# Shaping a small binder against a Salvia reductase-like protein

The binder covers a surface made largely of β-strands, with exposed backbone edges, hydrophobic patches and a few charged side chains. This surface belongs to a (+)-pulegone reductase-like protein from Salvia splendens, and the sequence used may be a single domain of it. Every structure and binding outcome here is computed, and nothing has been measured.

Target: MGEEISNMQVILSNYVKTSVKESDMSLRTSKIQLKIPSGCDGAVLVKNLYLSIDPFILALMKNQELDLPSFMLDSPIYGFGVSKVLDSSHPNFKTGELVWGFTGWEEYSFIKDPD

Starting binder, 76 residues: MIKLTPENLSKSFSSSFWAEVFDEVKDVLSSEDLDDYVKLIYYNGGKVYKVEFDEAVSEEARRKILRFIVDALNSF

Folding the sequences together gives this model.
Amino acid sequence: MGEEISNMQVILSNYVKTSVKESDMSLRTSKIQLKIPSGCDGAVLVKNLYLSIDPFILALMKNQELDLPSFMLDSPIYGFGVSKVLDSSHPNFKTGELVWGFTGWEEYSFIKDPD
Amino acid sequence: MIKLTPENLSKSFSSSFWAEVFDEVKDVLSSEDLDDYVKLIYYNGGKVYKVEFDEAVSEEARRKILRFIVDALNSF
């Protein structure tokens, strides 16, 4: 039985025009289970320890026509970071390991395809 | 996603670019959990920050977190 716990997330509330304003983002408390659901193979659940704030993130906050889709409003921002594996159904990742990868700007991330 | 192990770090960071990125973020990531494993990739000129979303975040603490993020994003 997985515990349900609070999960703080950084949410994009408005697209950026020239410079970022505080009103462009908000902090949202959601819920998450710290256990991968049965039957969900190849996934990892991580606790995010460090976030990388990169220039490409600002580009994705501006809703411009780029090769990559911009972030969605009212959804978490995401990028690269350092995280610790809390649960895994993926053969290459085990509980307790530190990883570098693409995760949400949130306390915990459930990653269905870490490869 | 890459496991942060000494083997992976030595294999993944043979280029001078990665060595330079690691030097820039070394002090940020020098916690005991990361001292021997994280030769952190400072990717595309980004800045790496420790994340502390406290469970009892007040409205003032939330505004401080957002202001910090705003300042980092506007520093490019």
């Amino acid at each position: 039985m997985g515990e349900e716990i609070s999960n703080m997330q950084v949410i994009l509330s408005n697209y950026v025009k020239t410079s970022v304003k505080e009103s462009d983002m908000s902090l949202r408390t959601s819920k998450i289970q710290l256990k991968i659901p049965s039957g969900c193979d190849g996934a990892v659940l991580v606790k995010n320890l460090y976030l990388s704030i990169d220039p490409f993130i600002l580009a994705l906050m501006k809703n411009q026509e780029l090769d990559l889709p911009s972030f969605m409003l009212d959804s978490p921002i995401y990028g690269f970071g350092v995280s610790k594996v809390l649960d895994s159904s993926h053969p290459n990742f085990k509980t307790g390991e530190l990883v570098w990868g693409f995760t949400g700007w949130e306390e915990y991330s459930f990653i269905k395809d870490p490869d | 996603m890459i496991k942060l192990t000494p083997e992976n770090l030595s294999k993944s960071f043979s280029s001078s670019f990665w060595a330079e990125v690691f030097d820039e973020v070394k002090d940020v990531l020098s916690s005991e959990d990361l001292d021997d494993y994280v030769k952190l990739i400072y990717y595309n000129g980004g800045k790496v920050y420790k994340v502390e979303f406290d469970e009892a975040v007040s409205e003032e603490a939330r505004r401080k977190i957002l202001r910090f993020i705003v300042d980092a994003l506007n520093s490019f």

Each candidate makes one or two swaps in the parent, the best design so far, and is compared with it. Swaps always refer to binder residues.

## S16D and F22K

With S16D and F22K, the candidate ranks level with the parent. Neither the loop position 16 nor position 22 in helix 2 makes lasting contact with the target, before or after, which probably explains why both accept a charge. The parent stays.

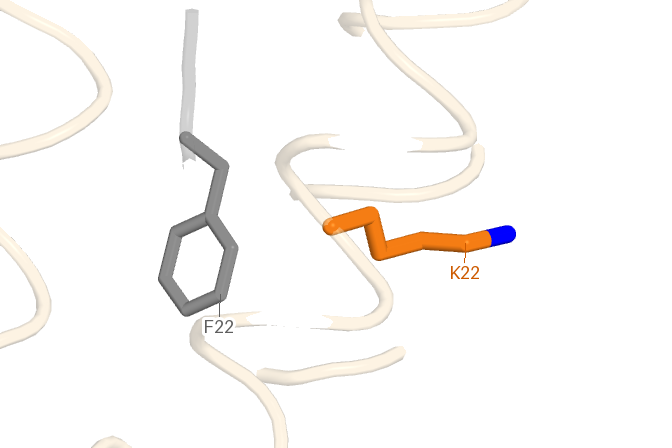
The F22K site has no target residue near enough to draw; in close-ups the old side chain is gray, the new one orange and target residues blue. Here and below, any dashes link polar atoms that lie close in one sampled model; the text goes by what most predictions agree on, which may be fewer bonds.

## L29V

L29V leaves predicted binding essentially unchanged. In helix 2, the leucine has no consistent target partner and the shorter valine only grazes target L98, so little is gained or lost. The swap is not kept.

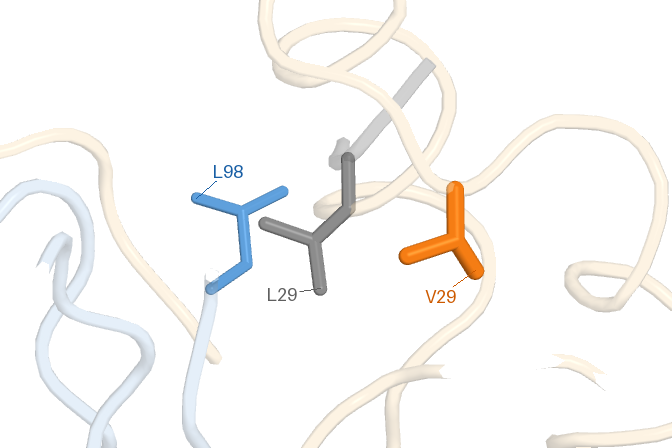
L29V beside target L98.

## L40D

The L40D candidate is about as likely to bind as the parent, by the model. In strand 1, leucine rests against target W100, whereas aspartate makes no lasting contact. Binder L73 meanwhile reaches target L58. The lost contact seems dispensable in this arrangement, and the parent stays.

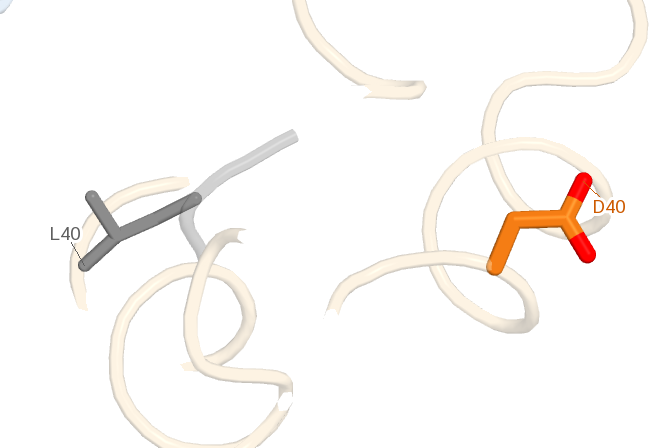
L40D, with no target residue close enough to show.

## G46K and L73W

G46K with L73W ranks far lower, and the model can no longer place the binder reliably. In the parent, the loop residue G46 skims target residues 52 to 55, while L73 in helix 3 nestles among target V20, M25, I53 and M61. Both swaps add bulk and either could cause crowding. The pair is discarded.

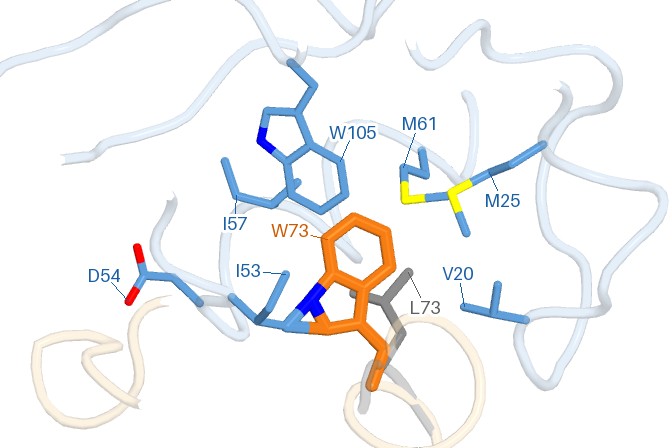
L73W among target V20, M25, I53, I57 and M61.

## L66Y and N74V

Combining L66Y and N74V is predicted to give a much weaker binder, with no dependable pose. In the parent's helix 3, L66 lies against target M25, S26 and L27, and N74 hydrogen-bonds to the backbone of target V20. Tyrosine may be too large, and a valine side chain cannot make that bond, but the effects cannot be separated. Neither swap is kept.

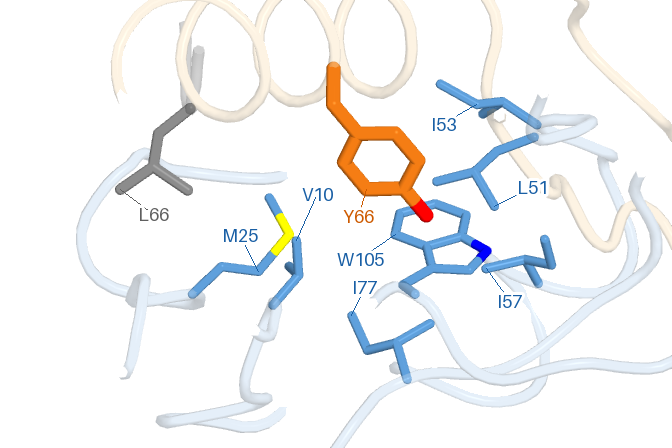
L66Y with target V10, M25, L51, I53 and W105.

## L73E

L73E alone ranks far below the parent and leaves the binder's position uncertain. Glutamate brings a charge to the nonpolar patch of target V20, M25, I53 and M61 that leucine covered. Shielding a carboxylate from water without a partner is costly, which is the likely reason. Leucine stays.

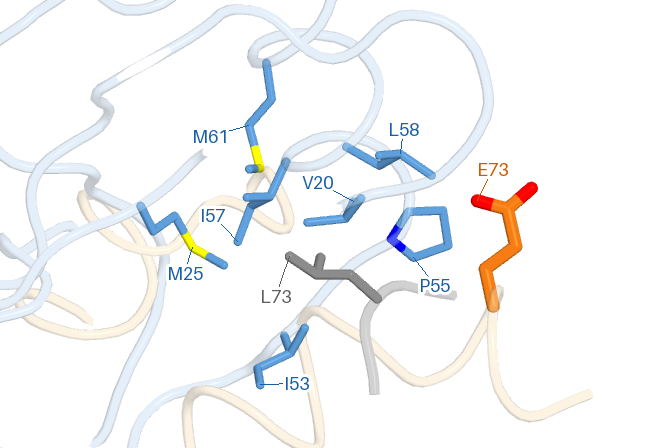
L73E near target V20, M25, I53, L58 and M61.

## D54S

D54S is predicted to bind much more tightly. The aspartate, in the loop after strand 2, has no stable target contact, and serine only brushes target M8 and E107. Removing a negative charge near E107 may relieve repulsion.

The larger changes lie elsewhere. Binder W18 gains contacts with target S52, F80 and G81, while binder K47 and Y49 in strand 2 give up their backbone hydrogen bonds to target I53 and L51. The interface thus rearranges in a way that the serine's own contacts do not explain. This candidate becomes the parent.

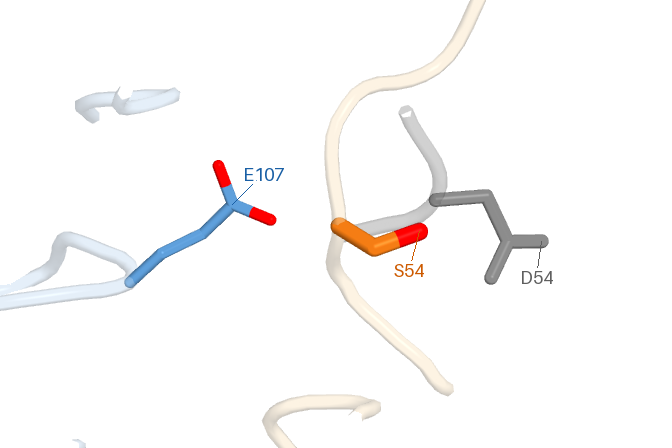
D54S beside target E107.

## Y42F

Y42F is expected to be a weaker binder. In strand 1, tyrosine contacts target I53, and phenylalanine adds target L51 and W105. Binder D35 also gains a salt bridge to target K84. However, binder D36 loses its hydrogen bond to target K47, and binder V38 leaves target N48 and L51. These losses may outweigh the gains, and tyrosine is retained.

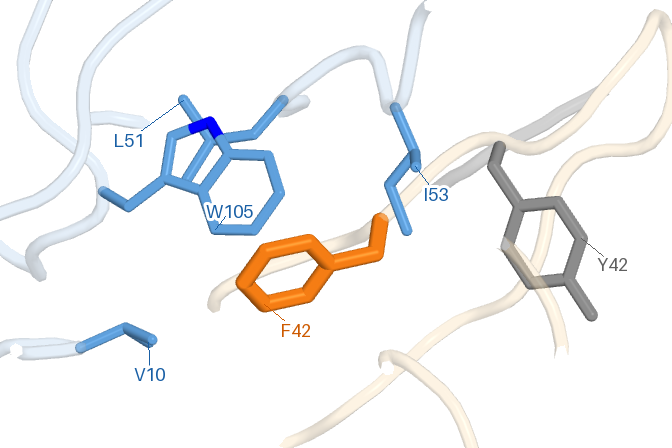
Y42F with target V10, L51, I53 and W105.

## F17P and E55S

Together, F17P and E55S rank higher than the parent. In helix 2, proline settles against target S52, which phenylalanine only grazed. Serine at loop position 55 keeps the backbone hydrogen bond to target E107, adds another to that residue and contacts target S6. Binder F13, W18 and V28 gain contacts with target V82, Y50 and L98 respectively, although binder V25 leaves target V82.

A hydroxyl plausibly suits E107 better than a like charge does, but neither swap is tested alone. Both pass into the new parent.

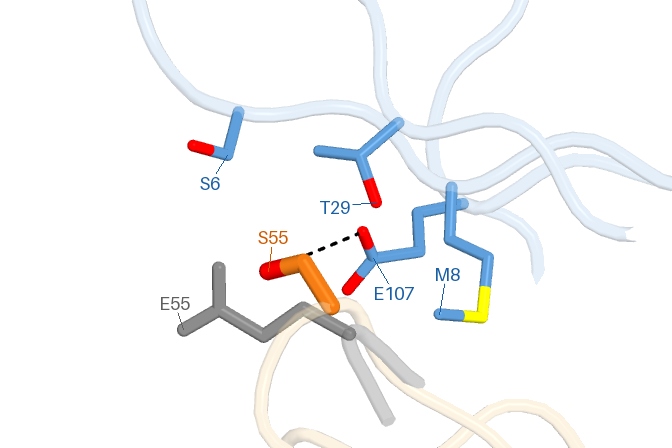
E55S near target S6, M8, T29 and E107.

## M1I and F76I

By the model, M1I with F76I is far less likely to bind. At the N terminus, isoleucine keeps methionine's contacts, including target F93, V99 and P114, and adds target W100. At the C terminus, isoleucine meets target I53, D54 and P55, as phenylalanine did. Binder F53 and L73 lose target L51 and L58 respectively, but the contacts hardly account for so large a drop. The parent stays.

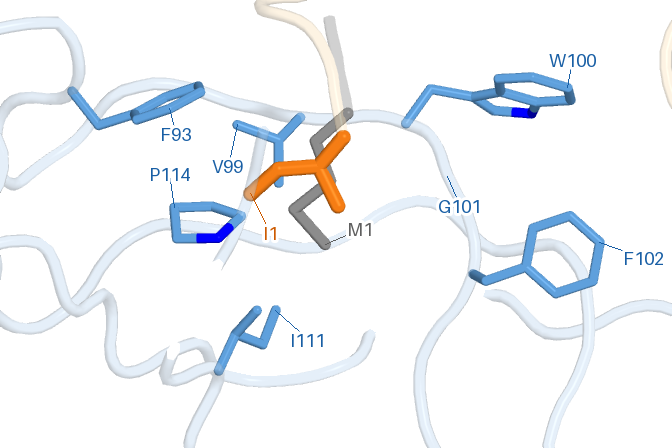
M1I among target F93, V99, W100, I111 and P114.

## F53L

F53L is predicted to bind more weakly. In strand 2, phenylalanine spans target M8, L51, E106 and E107. Leucine keeps M8 and E106 and gains V10, but loses the other two, and binder S55 loses its backbone hydrogen bond to target E107. The broad ring seems to fill this site better, and it is retained.

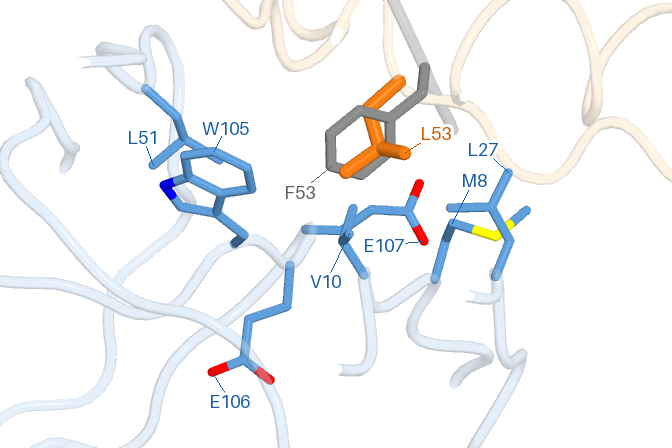
F53L with target M8, V10, L51, E106 and E107.

## Y42F on the current parent

Made in the parent carrying P17 and S55, Y42F ranks lower. Both rings only graze target I53 here, so local contacts do not explain the result. Binder F13 loses target V82 and binder F53 loses target L51, against gains at binder K3 and F22. The hydroxyl may help hold the binder's shape, and it stays.

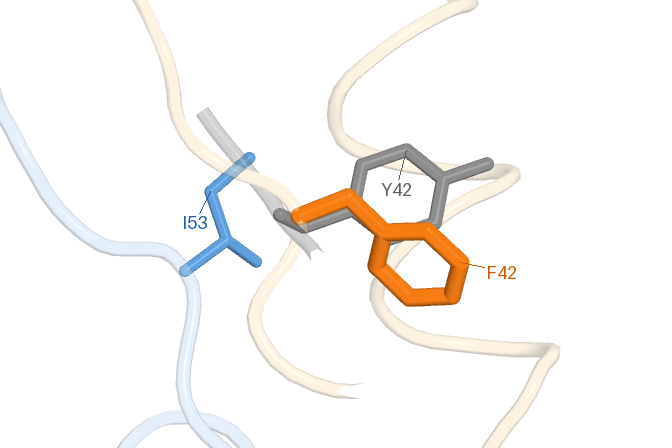
Y42F beside target I53.

## V21N and N74I

The V21N and N74I candidate is expected to be a much weaker binder. Position 21 in helix 2 loses its light touch on target Y50, and isoleucine at 74 cannot supply the hydrogen bond to target V20. Binder W18 also leaves target S52, F80 and G81, while binder K47 bonds to target I53 again. This resembles a partial return to the starting arrangement, though either swap could be responsible. Both are dropped.

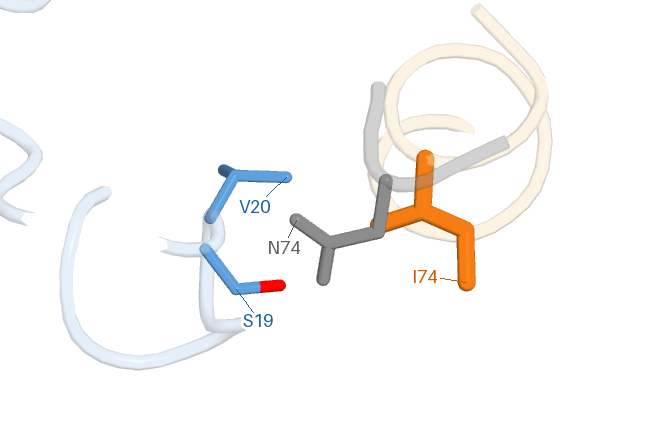
N74I near target S19 and V20.

## K39R and Y42F

Pairing K39R with Y42F lowers predicted binding. In strand 1, arginine keeps lysine's contact with target Y50 and its backbone hydrogen bonds to target L49 and L51, which need no particular side chain. Position 42 still just touches target I53, and binder F13 and F53 lose the same contacts as with Y42F alone. That swap could account for the decline, with no sign of rescue by arginine. The parent stays.

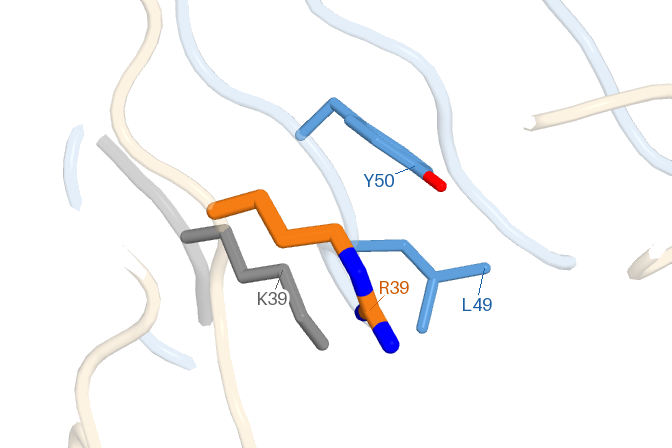
K39R with target L49 and Y50.

## F53N and F76L

F53N with F76L ranks far lower. The small, polar asparagine only skims target K47 and E107, abandoning the ring's contacts with target M8, L51 and E106. Leucine at 76 keeps target D54 and P55 but loses I53. The binder shifts, and its W18 leaves target Y50 and S52. Losing two aromatic anchors is a plausible cause, though their shares are unknown. Neither swap is kept.

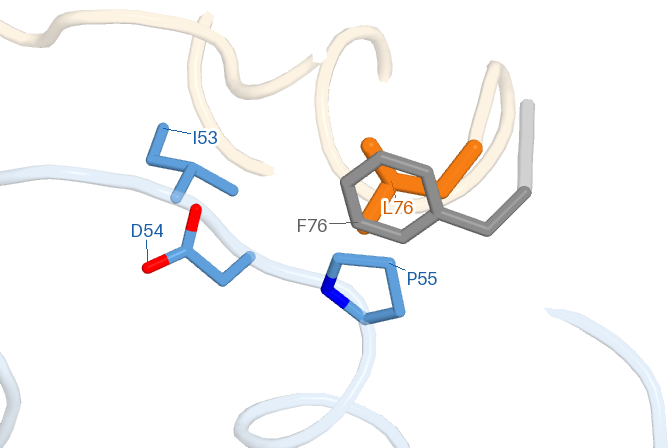
F76L against target I53, D54 and P55.

## K3R

K3R makes no appreciable difference to predicted binding. In the N-terminal loop, both side chains form a salt bridge with target E97, so either positive residue appears to serve. Lysine stays.

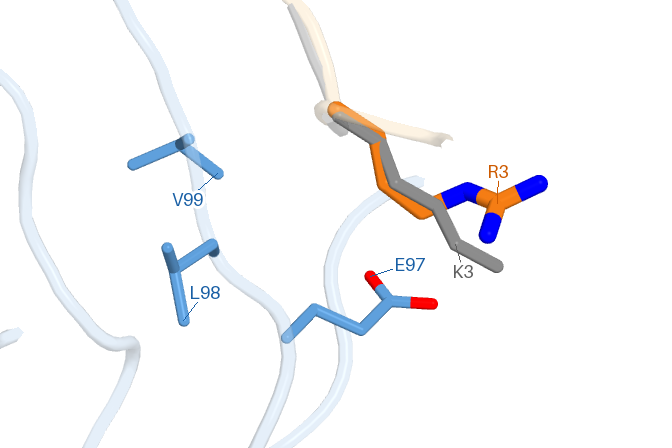
K3R with target E97, L98 and V99.

## I65L

The I65L candidate ranks alongside the parent. Both isomers lie against target L27 from helix 3, suggesting some freedom in shape here. Binder F53 loses target L51 and binder L66 loses target M25, with no evident penalty. The parent is unchanged.

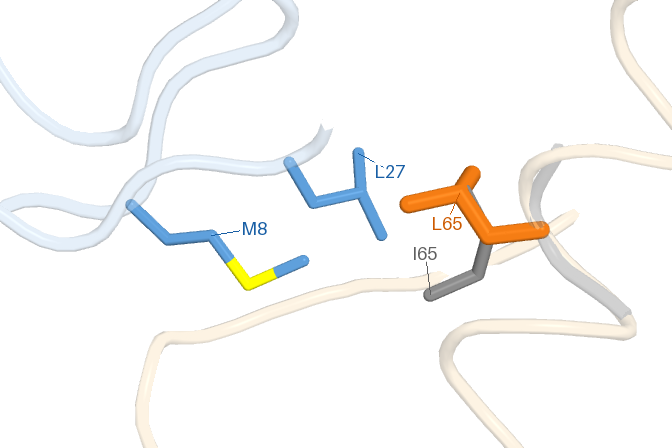
I65L near target M8 and L27.

## L4W

With L4W, the model finds binding less likely. Tryptophan keeps this loop position's contacts with target V82, L98, V99 and W100, including the backbone hydrogen bond to L98. However, binder F13 loses target V82 and binder V28 loses target L98. The larger ring may displace these neighbors from a shared patch, and leucine is retained.

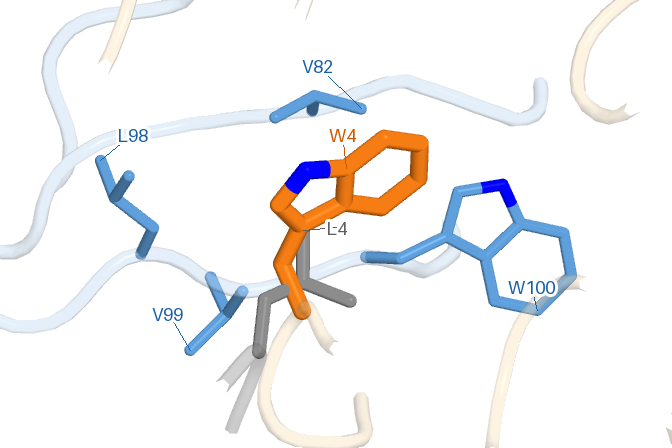
L4W among target V82, L98, V99 and W100.

## I41V and I69Y

I41V with I69Y is predicted to bind far more weakly. In strand 1, I41 lies against target Y50 and S52 and forms backbone hydrogen bonds with target L51 and I53. Valine retains none of these. In helix 3, tyrosine keeps target M25 and W105 but trades target V10 for I53. Since valine could make the same backbone bonds, their loss suggests that the strand has moved, through either swap or both. The parent stays.

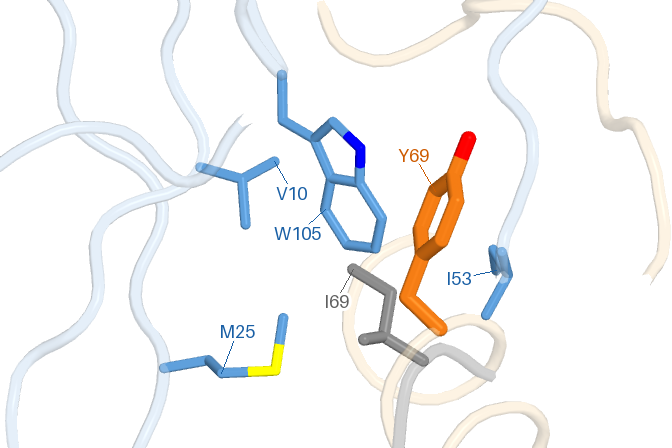
I69Y with target V10, M25, I53 and W105.

## What the target wants from a binder

The best design carries D54S, F17P and E55S. It ranks far above the start, and its predicted interface is confident.

Final binder: MIKLTPENLSKSFSSSPWAEVFDEVKDVLSSEDLDDYVKLIYYNGGKVYKVEFSSAVSEEARRKILRFIVDALNSF

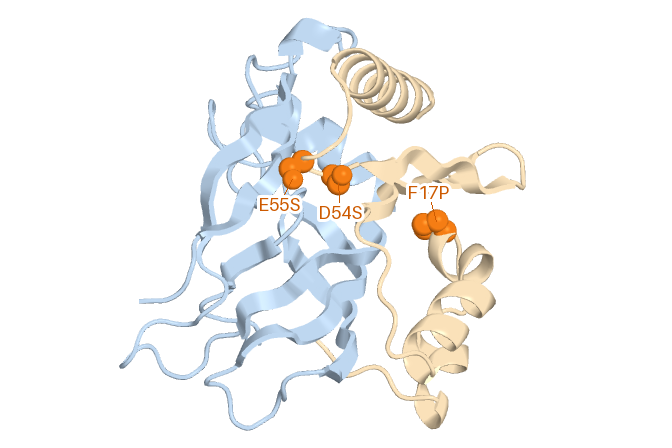
The final complex, with the target pale blue, the binder pale orange and side chains that differ from the start as orange spheres.

The predictions favor a binder whose strand 1 pairs, through K39 and I41, with the backbone of target L49, L51 and I53. On one side, binder M1, L4, F13 and W18 cover the patch around target V82, V99 and W100, with leucine preferred to tryptophan at 4. A positive side chain at binder position 3 meets target E97.

On the other side, helix 3 lays aliphatic residues at 65, 66, 69 and 73 across target V10, V20, M25, L27 and I53. Near target E107, the model favors phenylalanine at binder position 53 and small, neutral residues in the following loop, most clearly serine at 54. Binder Y42 is best kept despite its slight contact. Binder N74, which bonds to target V20, and F76, against target P55, are also prudent to keep, although they were changed only in paired swaps.

The predictions argue against a negative charge at binder position 73 and against acidic residues near target E107. They also counsel caution with extra bulk in occupied hydrophobic sites, since a larger side chain can keep its own contacts while its neighbors lose theirs.